The target is a type II toxin-antitoxin system death-on-curing family toxin from Gemmata sp. JC673.

Target sequence: MTFLTVEQILEIHTEVIRLHGGDPAVHDHGLIESAAYQPQATFDGRYLNPTLPDMASALGFSLTSNHGFKDGNKRIGFTAMDVFLRLNGYKVEADVDDAERVALAVAAHQMNRNDFTEWVRAHIVPLTTE

Starting nanobody, numbered sequentially along its chain: QVQLQESGGGLVQAGGSLRLSCAASGRSVSQISYGWFRQAPGKEREFVAAIQAYEGSTKYVDSVKGRFTISRDNSKNTVYLEMNSLKPEDTAVYYCGASLLPLEDPSDPSEYAYWGQGTQVTVSS

Here is the predicted structure of the unmutated complex.
């Protein structure tokens, strides 16, 4: 299992802001560090998020809802989750409007972690090489 | 930050071959999406070829399919464009572009955040 570092998340956020606009400033670096750690968090020697969908959901949900960045929290949440999946041989495959609806719901605290995890589980596919 | 340096351009006769290199610094080439673009005088920059971060899938513009091959070498942290059966119409400055994100549309230059300075390819008849 390959995890994203805080530095990688910050670099991805900068590129997200370049493409989609907004303020690149960080509100709270500690919230970004917390979100980045969630996929690999352990208790009693076991992952708290034991499957790839659980880990991806923990990352995406935390980045989206923790509000560690001034702008782009929804987009960094989904983008970082997708990059994490790709590092581990998968990707998100979902209708663009549905993914946007889900991201907005997470950001507005209208979708809990469990429901988001089930959405992620239903929308990840293996990468194909060409 | 990713820094890109193209090399390998030059003058070649029609039917000849060249290999362009795009050396990257700052991050592993396997975690970066790359595109080769070219620009002839008085024309817009046009897409040539791309390779996606991670899985390494490739895309080519139709006019170069079967003649050009994009590849990457992780040990040298370098992306290549092998150009065979070159035609005068291939004459251009070739640019290497990079993105830290998977590309949704590899042919769209706005998806690439980093660019090299370009290398001249001239194909004489």

All structures and binding outcomes here are computed predictions, not laboratory measurements.

## Methionine at 99

Q: What does p.Ser99Met do in the binder's CDR3 loop?

A: The variant scores below the parent sequence, which is kept. Ser99 hydrogen-bonds to target Glu15, whereas the methionine variant has no reliable predicted pose. The longer side chain lacks a hydroxyl and may not fit.

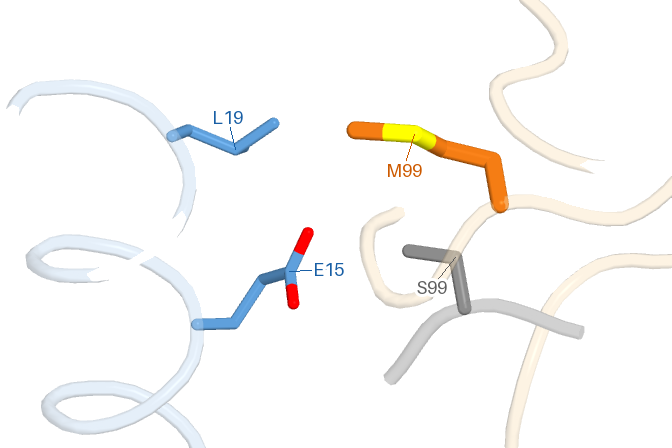
Close-up of p.Ser99Met, old side chain gray and new orange, with target Glu15 and Leu19 in blue. In every panel, a dashed line is a polar contact in that particular model; the text goes by what most predictions agree on, which may be fewer bonds.

## Proline at 100

Q: How does the neighboring edit p.Leu100Pro fare?

A: It scores about level, so leucine stays. Both residues lie against target Glu11 and Glu15, but proline, lacking a backbone NH, loses the hydrogen bond to Glu15. Binder Ser99 loses its bond too, while binder Leu101 gains contact with target Thr79, perhaps compensating.

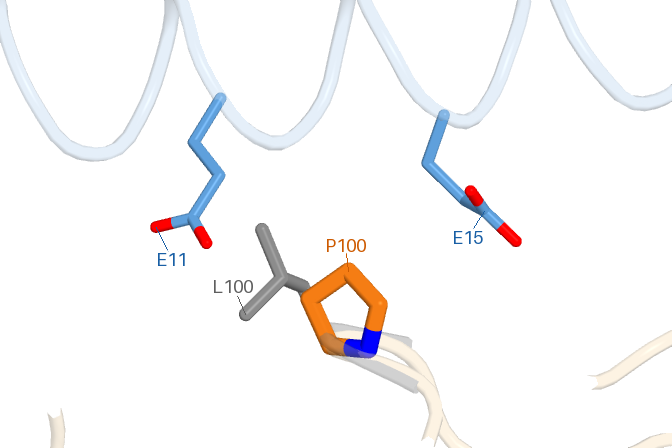
The edit p.Leu100Pro with target Glu11 and Glu15.

## Tryptophan at 113

Q: What follows from p.Ala113Trp in CDR3?

A: By the score it is far inferior, and it is dropped. Ala113 rests against target Glu15 and Arg18. With tryptophan the complex cannot be modelled confidently, suggesting too little room for the rings.

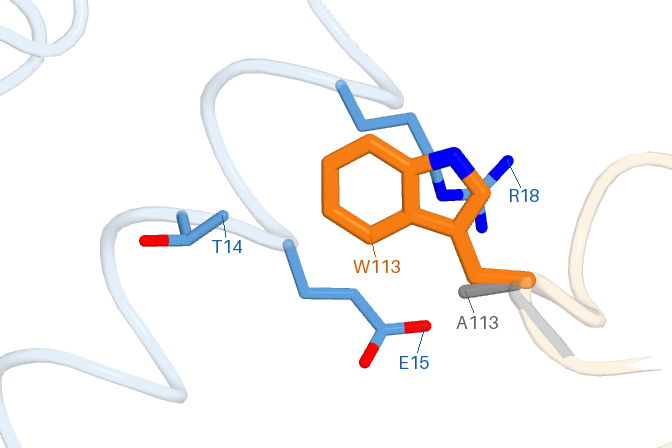
The p.Ala113Trp variant overlaid on the parent's pose, with target Thr14, Glu15 and Arg18.

## Methionine at 110

Q: Does p.Ser110Met in CDR3 matter?

A: The score hardly moves, and serine remains. Either residue hydrogen-bonds to target Arg18 through its backbone, so the serine hydroxyl seems dispensable.

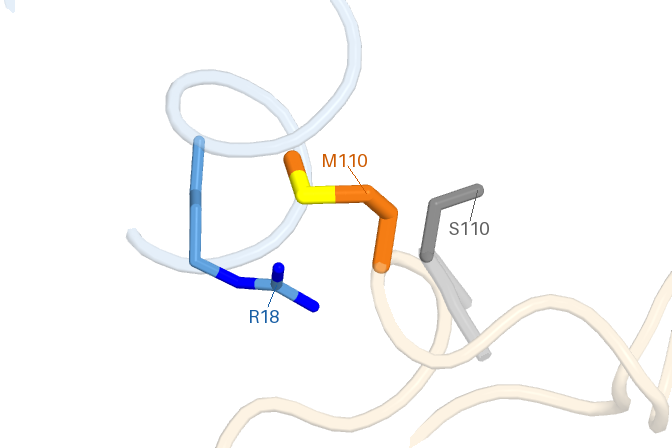
The edit p.Ser110Met with target Arg18.

## Isoleucine at 110

Q: What about p.Ser110Ile?

A: This variant scores above the parent sequence and replaces it. The backbone bond to target Arg18 is unchanged, so the contacts do not explain the gain. Isoleucine branches close to the backbone, unlike serine or methionine, and might steady the loop.

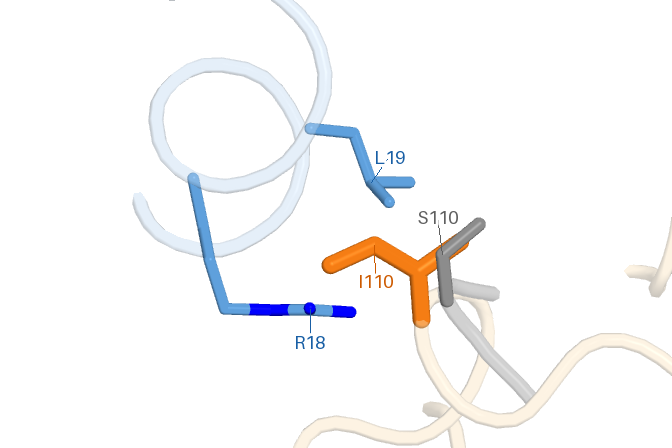
The edit p.Ser110Ile with target Arg18 and Leu19.

## Phenylalanine at 54

Q: What is the effect of p.Tyr54Phe in CDR2?

A: The two score much alike, and tyrosine is retained. Both rings sit against target Arg86 and Leu87, implying that the hydroxyl adds little.

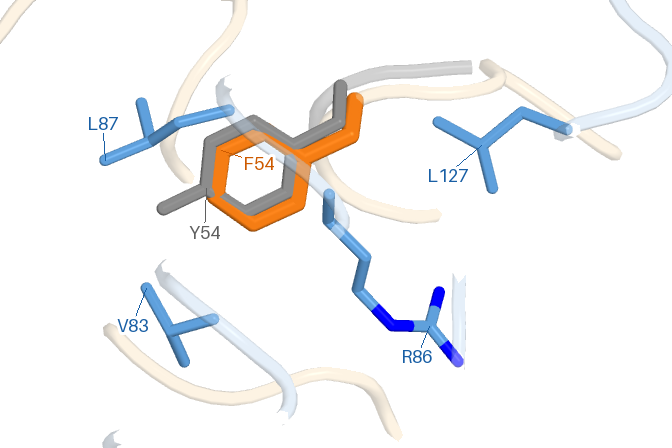
The edit p.Tyr54Phe with target Val83, Arg86, Leu87 and Leu127.

## Arginine at 99

Q: How does p.Ser99Arg compare?

A: It scores far below the parent sequence and is discarded. Serine's bond to target Glu15 gives way to an uncertain pose. Arginine could in principle pair with glutamate, but, as with methionine, its length probably counts against it.

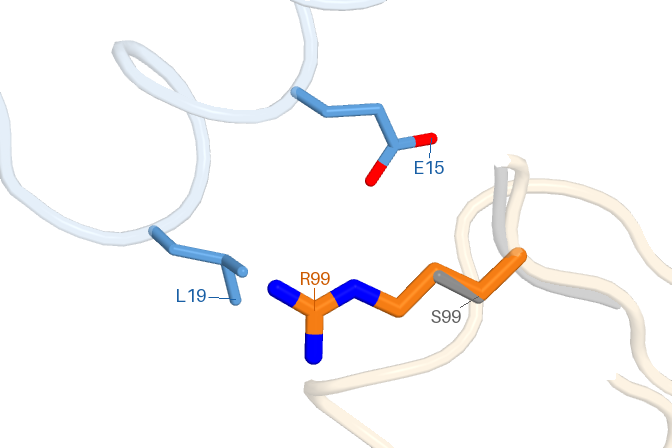
The edit p.Ser99Arg with target Glu15 and Leu19.

## Arginine at 101

Q: What happens with p.Leu101Arg in CDR3?

A: The variant is far inferior by the score, so leucine stays. Leu101 nestles against target Ile12 and Glu15, while arginine yields no dependable pose. A long, charged group may be ill suited to this partly hydrophobic helix surface.

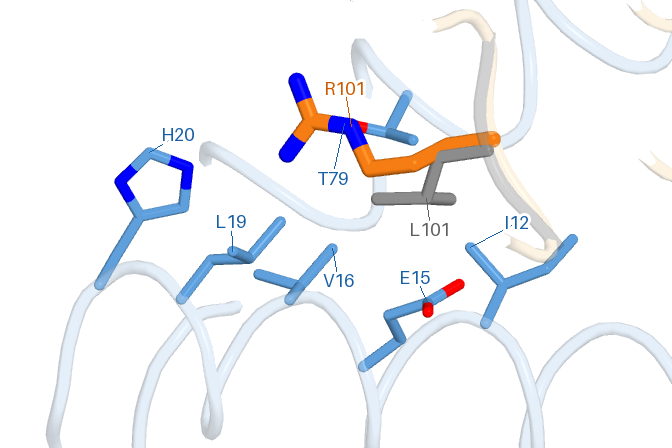
The p.Leu101Arg variant overlaid on the parent's pose, with target Ile12, Glu15, Val16, Leu19, His20 and Thr79.

## Glutamate at 110

Q: Where does p.Ile110Glu stand?

A: It scores below the parent sequence, which keeps isoleucine. The backbone bond to target Arg18 disappears, leaving only a glancing contact with target Leu19. Rather than pairing with the arginine, the added charge may shift the loop.

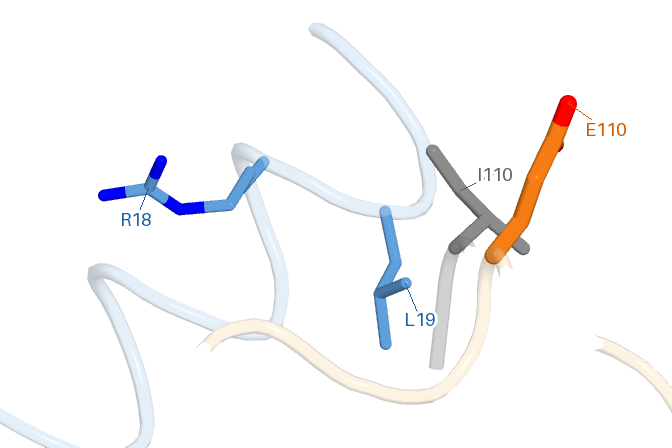
The edit p.Ile110Glu with target Arg18 and Leu19.

## Glutamine at 113

Q: What does p.Ala113Gln bring?

A: It scores far below the parent sequence and is set aside. Alanine's fit against target Glu15 and Arg18 is replaced by no trustworthy pose. Since polar glutamine fares like aromatic tryptophan, size is the likely problem.

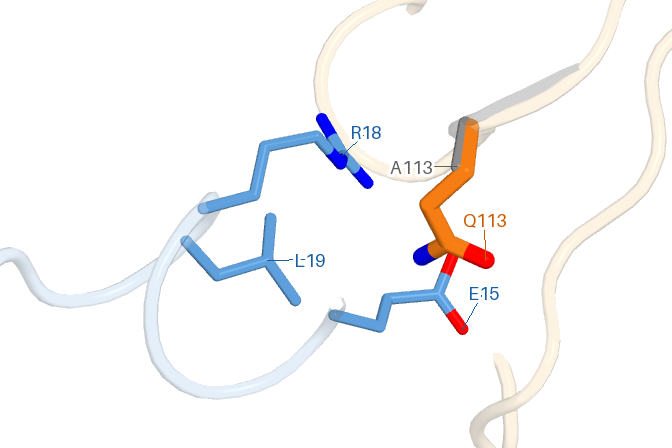
The p.Ala113Gln variant overlaid on the parent's pose, with target Glu15, Arg18 and Leu19.

## Leucine at 31

Q: Does p.Gln31Leu in CDR1 change things?

A: The score is essentially unchanged, and glutamine stays. Gln31 lies against target Leu87, which leucine only grazes, so the extra hydrophobicity apparently finds little use.

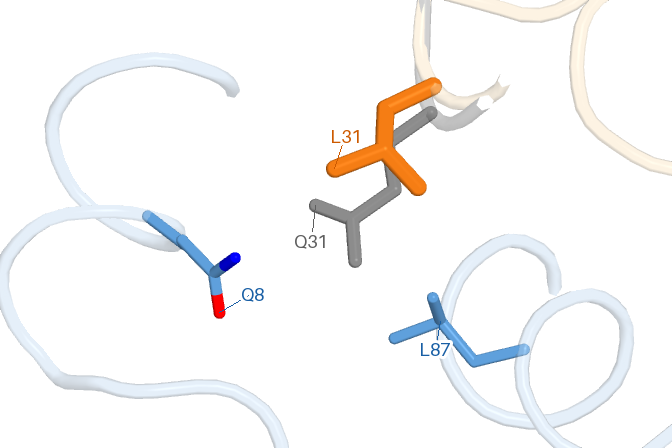
The edit p.Gln31Leu with target Gln8 and Leu87.

## Leucine at 102

Q: What comes of p.Pro102Leu in CDR3?

A: The variant is far superior by the score and becomes the parent sequence. Pro102 presses against target Arg86, whereas leucine merely brushes Asp82 and Arg86. Elsewhere, binder Glu55 in CDR2 gains packing and a salt bridge with target Lys91, plus a hydrogen bond to the backbone of target Thr128. Binder Tyr54 loses contact with target Leu87, and binder Leu101 with target Ile12. Removing the rigid proline may let the nanobody settle differently, making the benefit indirect.

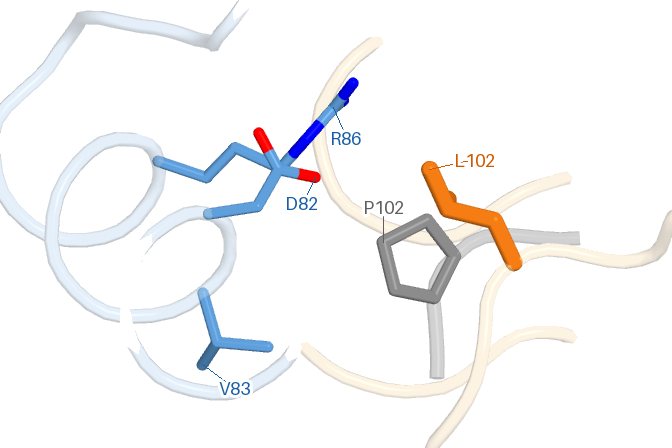
The edit p.Pro102Leu with target Asp82, Val83 and Arg86.

## Phenylalanine at 99

Q: How does p.Ser99Phe perform?

A: Its score falls far below that of the parent sequence, and serine remains. The ring contacts target Glu15 and Leu19 in place of serine's hydrogen bond. Meanwhile binder Leu100 and Leu101 lose their hold on Glu15, including Leu100's backbone bond. Bulk here seems to pry the loop off the helix.

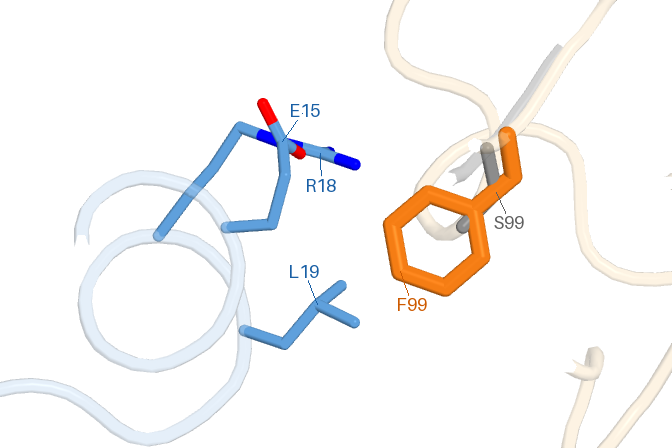
The edit p.Ser99Phe with target Glu15, Arg18 and Leu19.

## Glutamine at 111

Q: What results from p.Glu111Gln in CDR3?

A: Superior by the score, this variant becomes the parent sequence. Both residues bond to target Arg18 through the backbone, so the contacts leave the gain unexplained. Shedding a negative charge might ease repulsion from target Glu15.

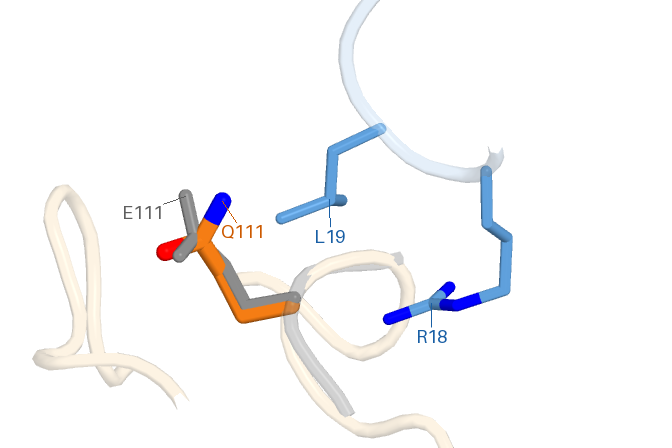
The edit p.Glu111Gln with target Arg18 and Leu19.

## Histidine at 101

Q: How does p.Leu101His turn out?

A: It scores far below the parent sequence and is not adopted. Leu101 now lies against target Glu15 and Val16, but histidine leaves the pose unresolved. Together with arginine, this suggests that the site prefers a nonpolar side chain.

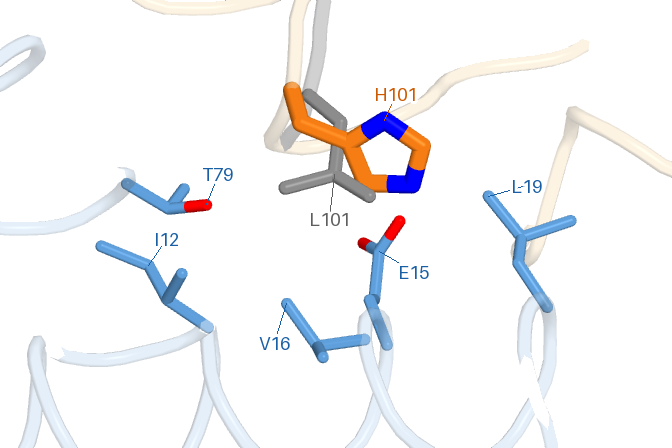
The p.Leu101His variant overlaid on the parent's pose, with target Ile12, Glu15, Val16, Leu19 and Thr79.

## The resulting design

The best design carries p.Pro102Leu/p.Ser110Ile/p.Glu111Gln. It scores far above the starting nanobody, and its interface is predicted with confidence.

Final sequence: QVQLQESGGGLVQAGGSLRLSCAASGRSVSQISYGWFRQAPGKEREFVAAIQAYEGSTKYVDSVKGRFTISRDNSKNTVYLEMNSLKPEDTAVYYCGASLLLLEDPSDPIQYAYWGQGTQVTVSS

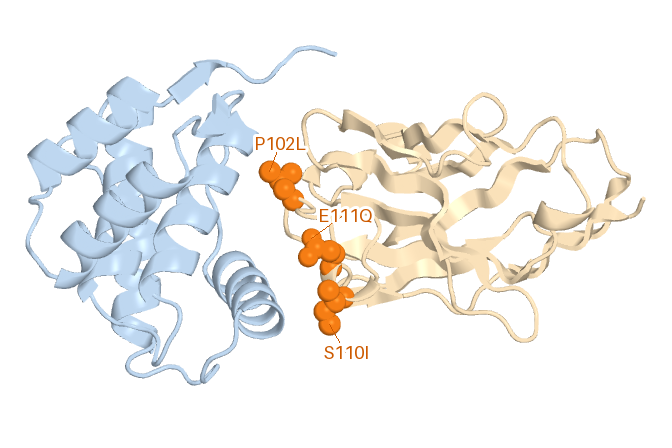
The whole final complex, target pale blue and binder pale orange, with side chains that differ from the start as orange spheres.

## What the target wants

The predictions favor a CDR3 fitted closely to the target helix bearing Glu11, Glu15, Val16 and Arg18. On the binder, that means small residues at Ser99 and Ala113, nonpolar Leu101, and backbone hydrogen bonds from Leu100 to target Glu15 and from positions 110 and 111 to target Arg18. Isoleucine is preferred at 110, neutral glutamine at 111, and leucine over proline at 102.

On either side, binder Arg27 forms a salt bridge with target Glu11, and binder Glu55 with target Arg86 and Lys91, though neither binder residue is varied here. An aromatic ring at binder position 54 rests against target Arg86. Positions 31, 54 and 100 tolerate the edits tried.

The predictions disfavor larger side chains at 99 and 113, arginine or histidine at 101, and glutamate at 110. An opposite charge nearby on the target is not enough to justify a charged edit.